# Mutating a minibinder against a Streptomyces Knr4/Smi1-like domain-containing protein

Target, a Knr4/Smi1-like domain-containing protein from Streptomyces: MTAVAAVWEDIERWYAAQGAAHLILPPATDEQIASVESTLGLQLPEEVKASLRRHDGSADGGWPKGRLLSCDGILSETAVWRDLLADGTFDDLKDFHSGGKALKAGWWNTGWVSVDADGAGNGSVLDLAPGPEGKVGQVIDMDHEVGPSGPIASDFVGYLTDVAARLEEFSVVDGEYVEER

Starting minibinder: RRKIRFTRPRDLFTREELKGRFVRSVEYFVYAHPDEVEAFGDPDDPEEFRAFVREQAEELGIDFTEDEFEEIFDRLDGEGGRFDPRKYRRRR

Predicted starting complex, target first:
């Protein structure tokens, strides 16, 4: 059993226990995954593709940060950021950095791929073009108010592992998702 | 319908930081929700878009001055590939 499969089993167990298994969607097709790679001009890490083959994201509101992105969601969210970048919207932010060298400078980078999103400009981002102290495939945070930061995980398995651990810190109180504060 | 929202306390930011964050949030919204933007009227008459921008600041509880709104609008009306809300046109 792969590390991706093992962590998904934990996540699935939590969602099933909450009566919420329907929020984690069916598998993506190989054609959908290939379309993400060809459209973005990037190769996704194998663990990201394995995750999509197990679940093509989540329903809106079905993930801690709003939505785990499907293949279509990855394309649409990443395109928003790429279009803003290409139109010069972030030219005055080309030297922005969050205080470390794990990320390249700037507000967006064409080597970045959105993986979850809240629909308001915030989400987790796969970084395939890190700075000199970063790791290819690290997961970073994007916050439209503050800019990119992190990394929040060293790879996508680490990102899913952190989600699984975060879910276990919550409980259902009177049928409601209760986030630890 | 998606709305602009801030996730951090507003009193932690200078007025310049608030304006910049707000402008970037509007820019994200325009690209992420083009069908909602296309519902605004004539792109050569920005009154409806500017009313939307003012409404979003009100929803956030940010009391921008008129001088601050004029600066926000100037930034949103960029040239040379920057966002220009007047470039959006009604689609059939």
């Amino acid at each position: 059993m792969t590390a991706v499969a093992a962590v998904w089993e934990d996540i699935e167990r939590w969602y099933a226990a909450q009566g919420a298994a329907h929020l984690i969607l069916p598998p993506a097709t190989d054609e959908q995954i290939a379309s993400v790679e060809s459209t973005l001009g990037l190769q996704l890490p194998e663990e990201v593709k394995a995750s999509l083959r197990r679940h093509d994201g989540s329903a809106d509101g079905g993930w801690p940060k709003g939505r785990l992105l499907s293949c279509d969601g990855i394309l649409s969210e990443t395109a928003v950021w790429r279009d803003l970048l290409a139109d010069g919207t972030f030219d005055d932010l080309k030297d922005f950095h969050s205080g470390g060298k794990a990320l390249k400078a700037g507000w967006w980078n064409t080597g970045w791929v959105s993986v979850d999103a809240d629909g308001a400009g915030n989400g987790s981002v796969l970084d395939l073009a890190p700075g000199p102290e970063g790791k290819v495939g690290q997961v970073i945070d994007m916050d439209h108010e503050v800019g990119p930061s992190g990394p929040i995980a060293s790879d996508f398995v680490g990102y899913l592992t952190d989600v699984a651990a975060r879910l276990e810190e919550f409980s259902v109180v009177d049928g409601e998702y209760v986030e630890e504060r | 319908r998606r709305k602009i929202r801030f996730t951090r306390p507003r009193d932690l930011f200078t007025r310049e930081e608030l304006k910049g964050r707000f402008v970037r949030s509007v820019e994200y919204f325009v690209y992420a929700h083009p069908d909602e933007v296309e519902a605004f009227g004539d792109p050569d008459d920005p009154e409806e878009f500017r009313a939307f921008v003012r409404e979003q600041a009100e929803e956030l509880g940010i009391d921008f001055t008129e001088d601050e709104f004029e600066e926000i609008f100037d930034r949103l009306d960029g040239e040379g590939g920057r966002f220009d809300p007047r470039k959006y046109r009604r689609r059939r």

All structures and binding effects described here were predicted by computation, and none was measured.

## 1. Y31F

For Y31F, predicted binding was far lower than for the starting design, which remained the baseline. In helix 1, binder Y31 had packed against target D83 and L84 and hydrogen-bonded to target D87. The mutant could not be placed on the target with confidence. Phenylalanine keeps the ring and lacks only the hydroxyl, which suggests that the bond to D87 helped seat the helix.

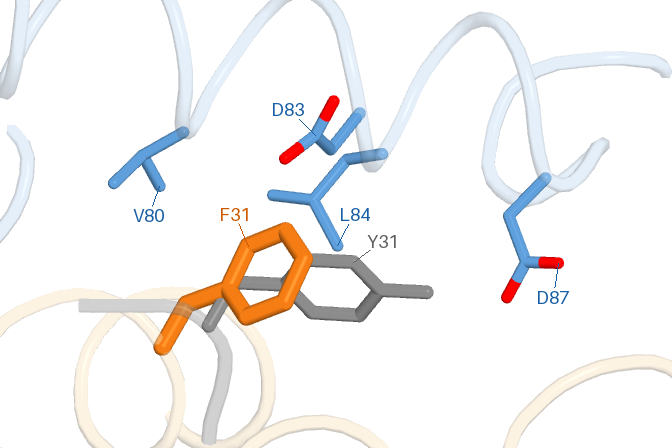
Y31F beside target V80, D83, L84 and D87, with the old side chain gray, the new one orange and target residues blue. The close-ups each come from a single predicted structure, whose polar contacts are dashed; the text counts only contacts that most of the models share.

## 2. R8T

The R8T mutant was expected to bind less avidly than the baseline and was dropped. Binder loop residue R8 had made a salt bridge with target D143, a backbone hydrogen bond to E145 and a packing contact with V146. No reliable binding arrangement emerged with threonine. Its short, neutral side chain probably could not reach D143 as arginine had.

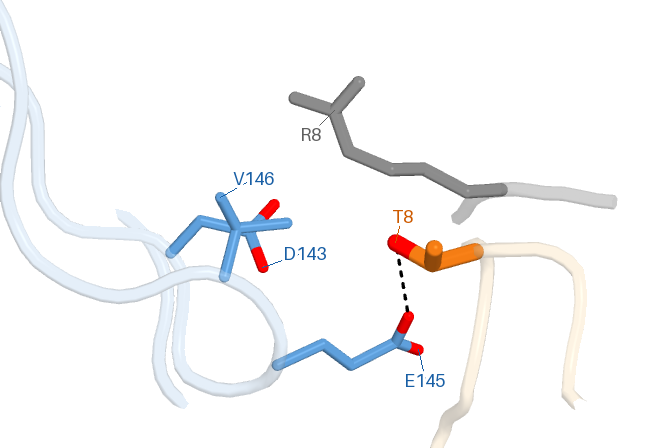
R8T beside target D143, E145 and V146.

## 3. R24M, Y28M and G81E

For the binder carrying R24M, Y28M and G81E, the modelled association was strongly disfavored, and the baseline stood. In helix 1, binder R24 had rested on target L93 and W107. Binder Y28 had hydrogen-bonded to target E77 while packing against it, V80, W81, A120 and G121. The binder's G81, in a loop, had no lasting contact.

The mutant's placement was uncertain. Losing the broad ring and hydroxyl of Y28 was a plausible cause, but the three mutations were not separated here.

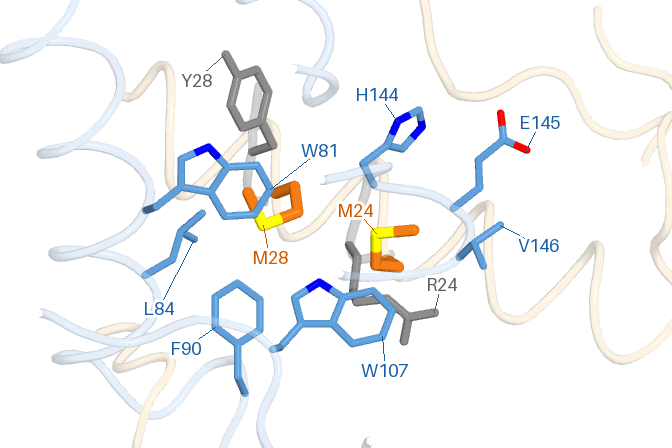
Y28M and R24M laid onto the earlier design's pose, with target W81, L84, F90, W107 and H144 to V146.

## 4. R5V, F13M and H33F

With R5V, F13M and H33F, computed binding fell sharply, and none was kept. All three lay in binder loops. R5 had formed a salt bridge with target D118, packed against A120 and made a backbone hydrogen bond to H144. Binder F13 and H33 had only grazed target E145 and G119, respectively.

The prediction gave no trustworthy complex. Valine cannot replace arginine's charge or reach, so R5V was a reasonable suspect, though the other mutations may have contributed.

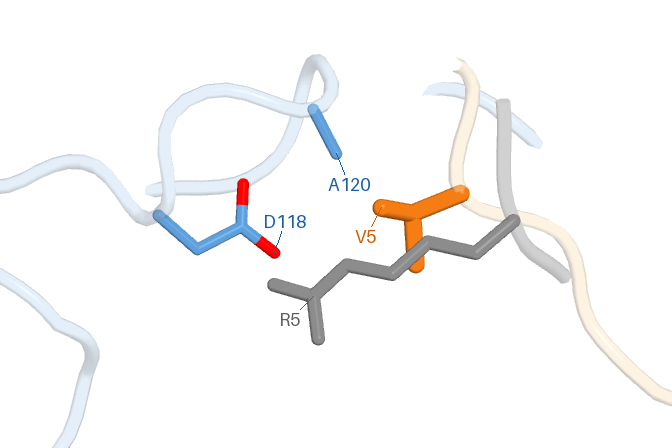
R5V laid onto the earlier design's pose, with target D118 and A120.

## 5. E27K

The E27K mutant was predicted to bind far more avidly and became the baseline. Binder E27, in helix 1, had only brushed target L84 and T89. Lysine packed against both and hydrogen-bonded to T89. Elsewhere, binder R8 gained packing with target E145 and binder R24 with target T89, while binder R21 lost its packing with target V146.

Lysine offers a long hydrocarbon stem ending in a hydrogen-bond donor, which suited this leucine and threonine pair. Reversing the charge may also have eased repulsion from the target's acidic helix, which carries D83 and D87.

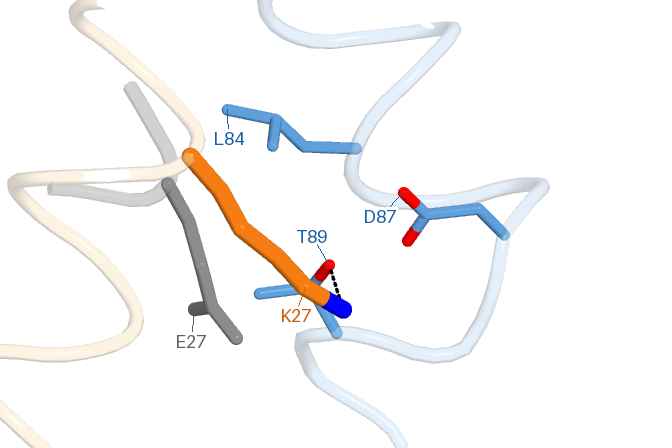
E27K beside target L84, D87 and T89.

## 6. R8G

For the binder carrying R8G, predicted association was disfavored relative to the E27K baseline, so arginine stayed. Glycine gave up the salt bridge to target D143, the backbone hydrogen bond to E145 and the packing with E145 and V146, leaving only a faint touch on E145. Glycine can form backbone bonds, so this loss hinted that the side chain had held the loop in position. New contacts from binder R82 to target D87 and from binder Y88 to target D83 did not compensate.

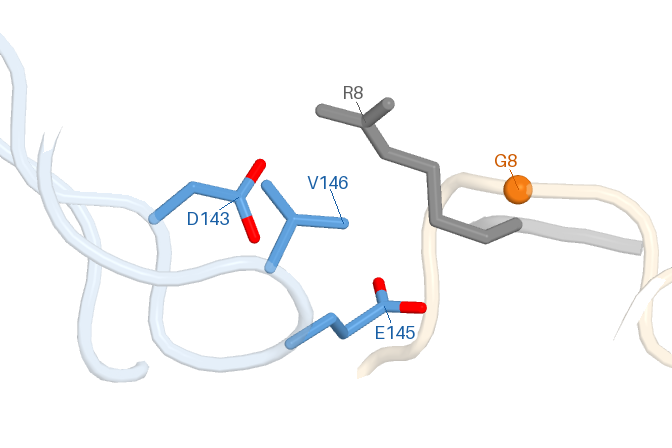
R8G beside target D143, E145 and V146.

## 7. R92E

For R92E, predicted binding held about steady, and the mutation was not adopted. The binder's last residue made no persistent target contact as either arginine or glutamate. Packing of binder R24 with target T89 and of binder K27 with target L84 disappeared without evident cost. Charge at this free end seemed to matter little.

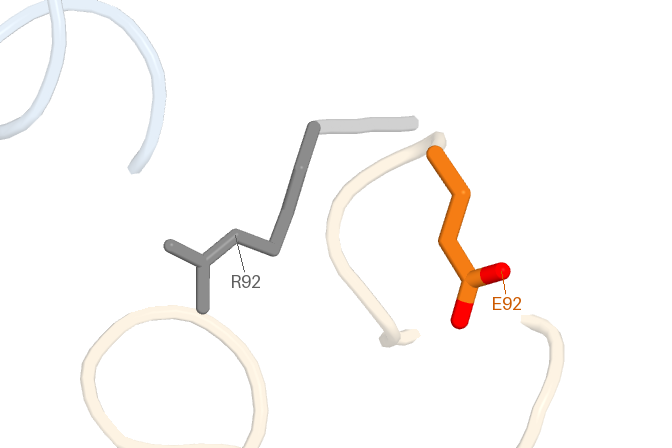
R92E, with the old binder laid onto the new pose and no target residue close enough to draw.

## 8. R24V

The R24V mutant was expected to bind less avidly than the baseline and was set aside. From helix 1, binder R24 had stretched across target T89, F90, L93 and W107, whereas valine reached only F90. Binder R21 also lost its salt bridge to target E145, and binder A32 its packing with target V80. In exchange, binder F13 packed against target E145 and binder R21 against target W107.

A largely hydrophobic patch might seem to invite valine, but arginine's length probably let it cover more of that surface. Valine's branching close to the backbone also tends to suit helices poorly.

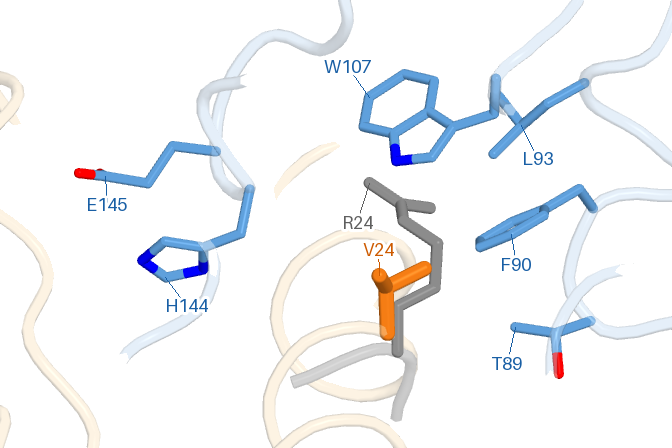
R24V beside target T89, F90, L93, W107, H144 and E145.

## 9. R2E

With R2E, the modelled association was on par with the baseline, which was retained. Binder loop residue R2 had formed a salt bridge with target D60 while lying near the like-charged target R67. Glutamate lost the bridge and faced a like charge in D60 instead. With both charges nearby on the target, perhaps neither side chain had a clear advantage.

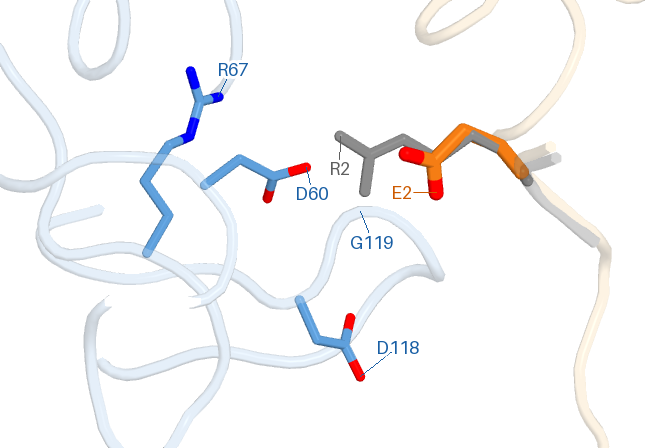
R2E beside target D60, R67, D118 and G119.

## 10. R8H, R10L and R21I

For R8H, R10L and R21I together, predicted binding was higher, and all three joined E27K in the baseline. Binder H8 replaced the salt bridge to target D143 with a hydrogen bond, keeping the backbone bond to E145 and the packing with E145 and V146. Binder loop position 10 had no steady contact before or after. In helix 1, binder I21 still packed against target E145 but gave up arginine's salt bridge. Binder F13 gained packing with target V146.

The prediction thus improved despite the loss of salt bridges. More compact side chains may have fitted this stretch of the target better, but no single mutation could be credited.

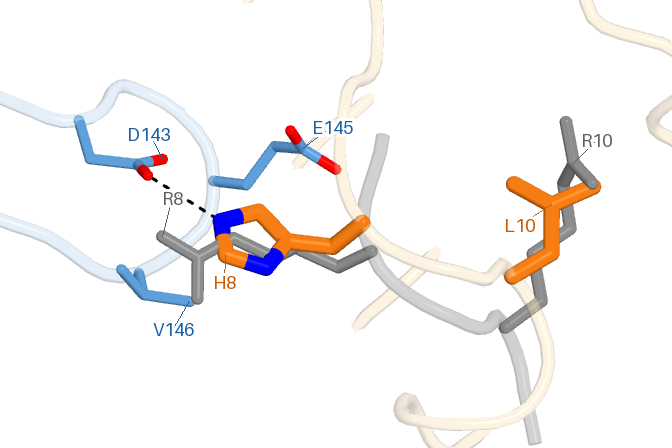
R8H and R10L with target D143, E145 and V146.

## 11. I21L, R24E and R82W

The mutant combining I21L, R24E and R82W was predicted to bind less avidly than the new baseline and was discarded. Binder L21 packed against target E145 as isoleucine had. Binder E24 kept target T89 and F90 but lost L93. In a binder loop, R82 had skimmed target D87 and G88, and tryptophan found no stable contact.

A shorter, negative residue at position 24 may have been a poor match for this acidic target. That would agree with the loss of reach in R24V, although the effect was not isolated.

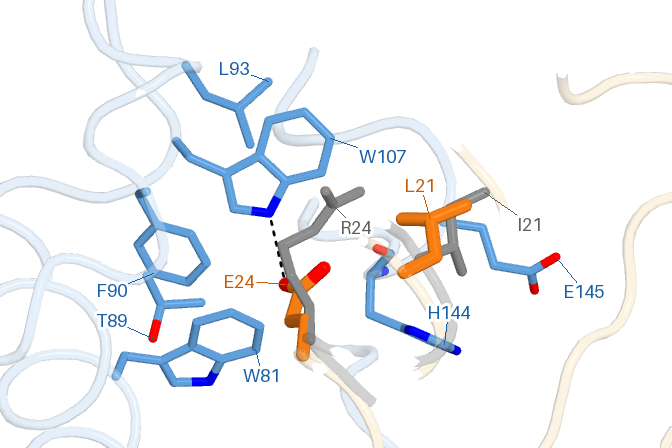
R24E and I21L beside target W81, T89, F90, L93, W107, H144 and E145.

## 12. I21M

For the binder carrying I21M, computed association roughly matched the baseline, so isoleucine stayed. Methionine likewise packed against target E145, suggesting that this helix position tolerated different hydrophobic shapes. Binder H8 traded its hydrogen bond to target D143 for one to E145, and binder R24 lost its packing with target T89. Binder K87 gained packing and a salt bridge with target D83. These shifts brought no clear net benefit.

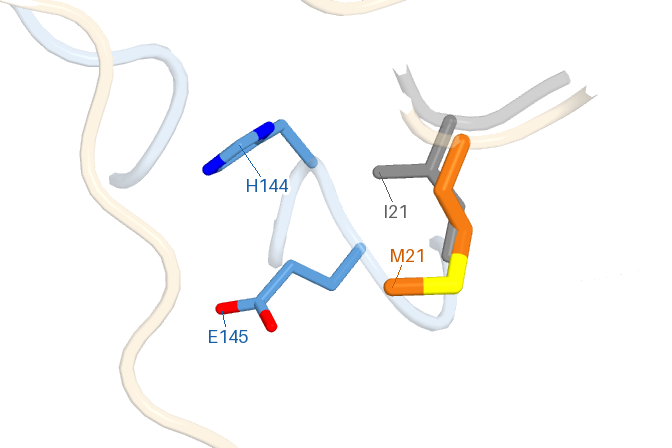
I21M beside target H144 and E145.

## 13. Y28V

For Y28V, predicted binding was far lower, and tyrosine was kept. Binder Y28 had spanned the target's helix (E77, V80, W81 and L84) and its G119 to G121 loop, hydrogen-bonding to E77. Valine retained only L84. Binder R5 also lost its salt bridge to target D118, and binder H33 lost both its packing with target G119 and its hydrogen bond to that residue's backbone.

This mutant tested position 28 alone. The spread of the losses suggested that tyrosine both filled the site and anchored neighboring binder residues against the target loop.

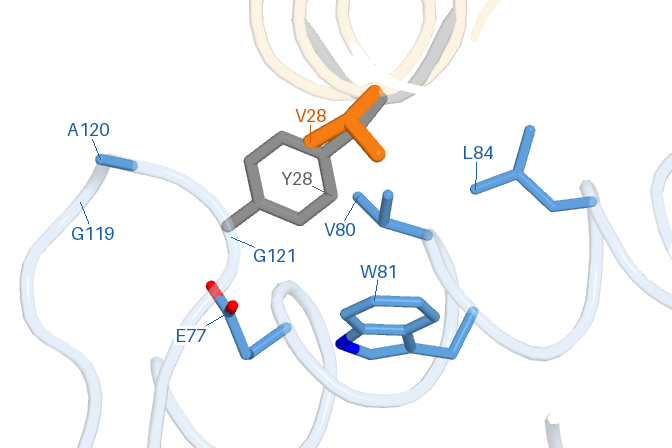
Y28V beside target E77, V80, W81, L84 and G119 to G121.

## 14. S25A

The S25A mutant was expected to bind much as the baseline did and was not carried forward. Binder S25, in helix 1, had hydrogen-bonded to target H144, which alanine scarcely touched. Unlike the hydroxyl of binder Y31, this one appeared dispensable. The bond may have gained little over bonding to water, or alanine's preference for helices may have offset its loss.

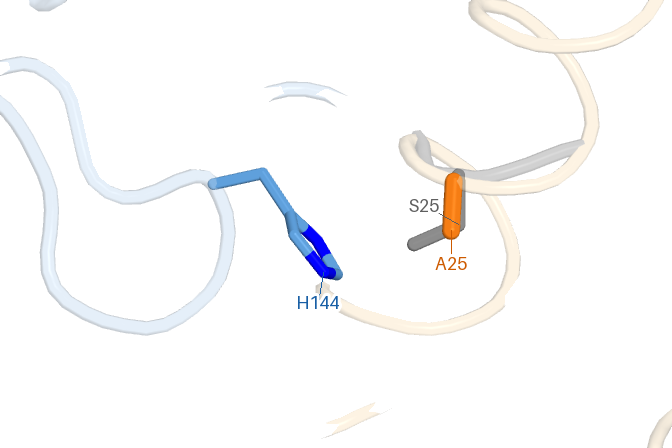
S25A beside target H144.

## 15. R82G

With R82G, predicted association was on par with the baseline, which stayed unchanged. Binder R82 had made only glancing contact with target D87 and G88, and glycine still grazed D87. This loop side chain apparently contributed little, despite carrying a positive charge near an aspartate.

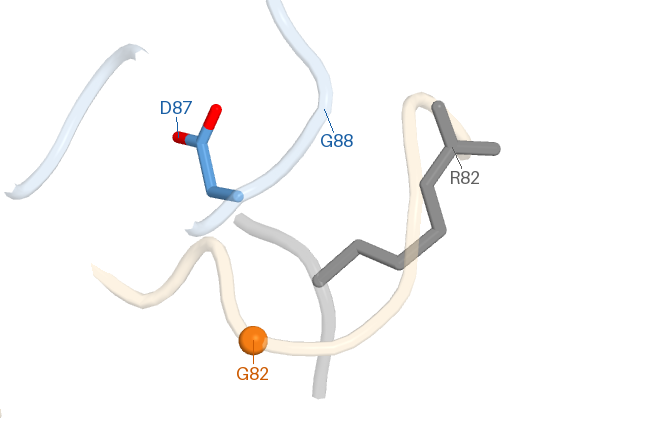
R82G beside target D87 and G88.

## 16. F13L, Y28D and R82Y

For F13L, Y28D and R82Y together, modelled binding was much lower, and the mutant was rejected. No dependable pose was found. Previously, binder F13 had packed against target V146, binder Y28 had sat between the target's helix and loop, and binder R82 had been peripheral.

Aspartate at position 28 removed the ring and would have put a negative charge near target E77. Given Y28V, this was the likeliest cause, though the other mutations could not be cleared.

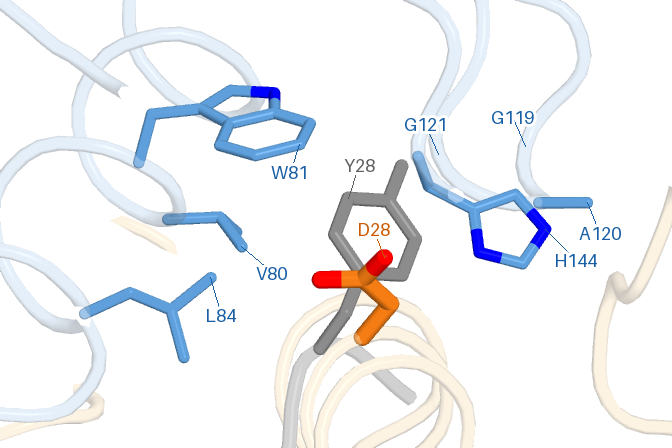
Y28D laid onto the earlier design's pose, with target V80, W81, L84, G119 to G121 and H144.

## 17. R24N, Y28V and A32Y

The mutant with R24N, Y28V and A32Y was predicted to bind far less avidly, leaving the baseline in place. Its position on the target was unresolved. All three mutations altered the contact face of helix 1, where, on either side of Y28, binder R24 had covered target T89, F90 and L93 and binder A32 had met target V80.

Y28V had been very damaging alone and could account for the result. Asparagine's short reach and crowding by the new tyrosine may have added to it.

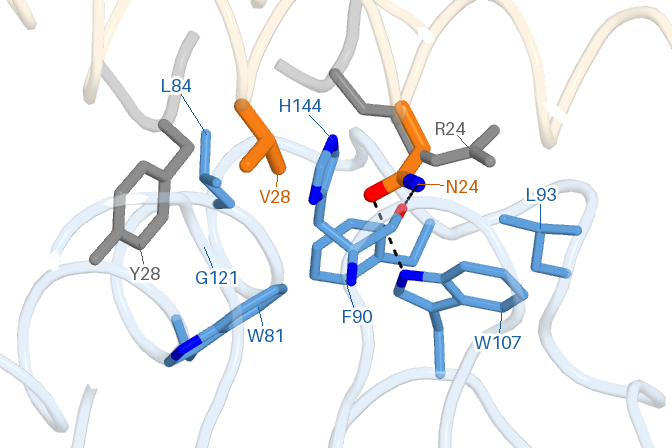
Y28V and R24N beside target W81, L84, F90, L93, W107, G121 and H144.

## What the target wants from a binder

The best design carried R8H, R10L, R21I and E27K, and was predicted to bind far better than the start, with a confidently modelled interface.

Final sequence: RRKIRFTHPLDLFTREELKGIFVRSVKYFVYAHPDEVEAFGDPDDPEEFRAFVREQAEELGIDFTEDEFEEIFDRLDGEGGRFDPRKYRRRR

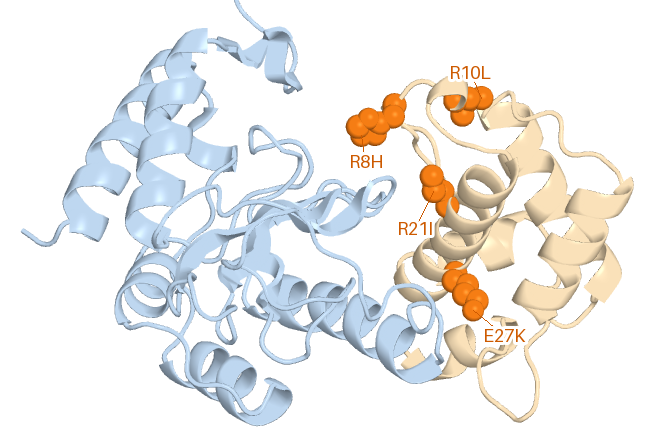
The final complex, with the target pale blue, the binder pale orange and side chains that differ from the start as orange spheres.

The predictions favored a binder helix presenting two tyrosines: Y28, lodged between the target's helix and its G119 to G121 loop, and Y31, with its hydroxyl on target D87. They strongly favored lysine over glutamate at binder position 27, against target L84 and T89, and preferred a long arginine at 24, across target F90 and L93.

In the binder's early loop, they favored a residue at position 8 able to bond to and pack along target D143 to V146, as histidine and arginine did. Binder R5 and A32 seemed worth keeping, though each was changed only alongside other mutations. Isoleucine and methionine served about equally at binder position 21, and positions 2, 25, 82 and 92 tolerated the single mutations tried.

The predictions argued against replacing binder Y28, removing the Y31 hydroxyl, shortening residue 24, or putting glycine or threonine at position 8. Even on this acidic surface, they appeared to favor side chains with the reach and shape to fit over salt bridges for their own sake.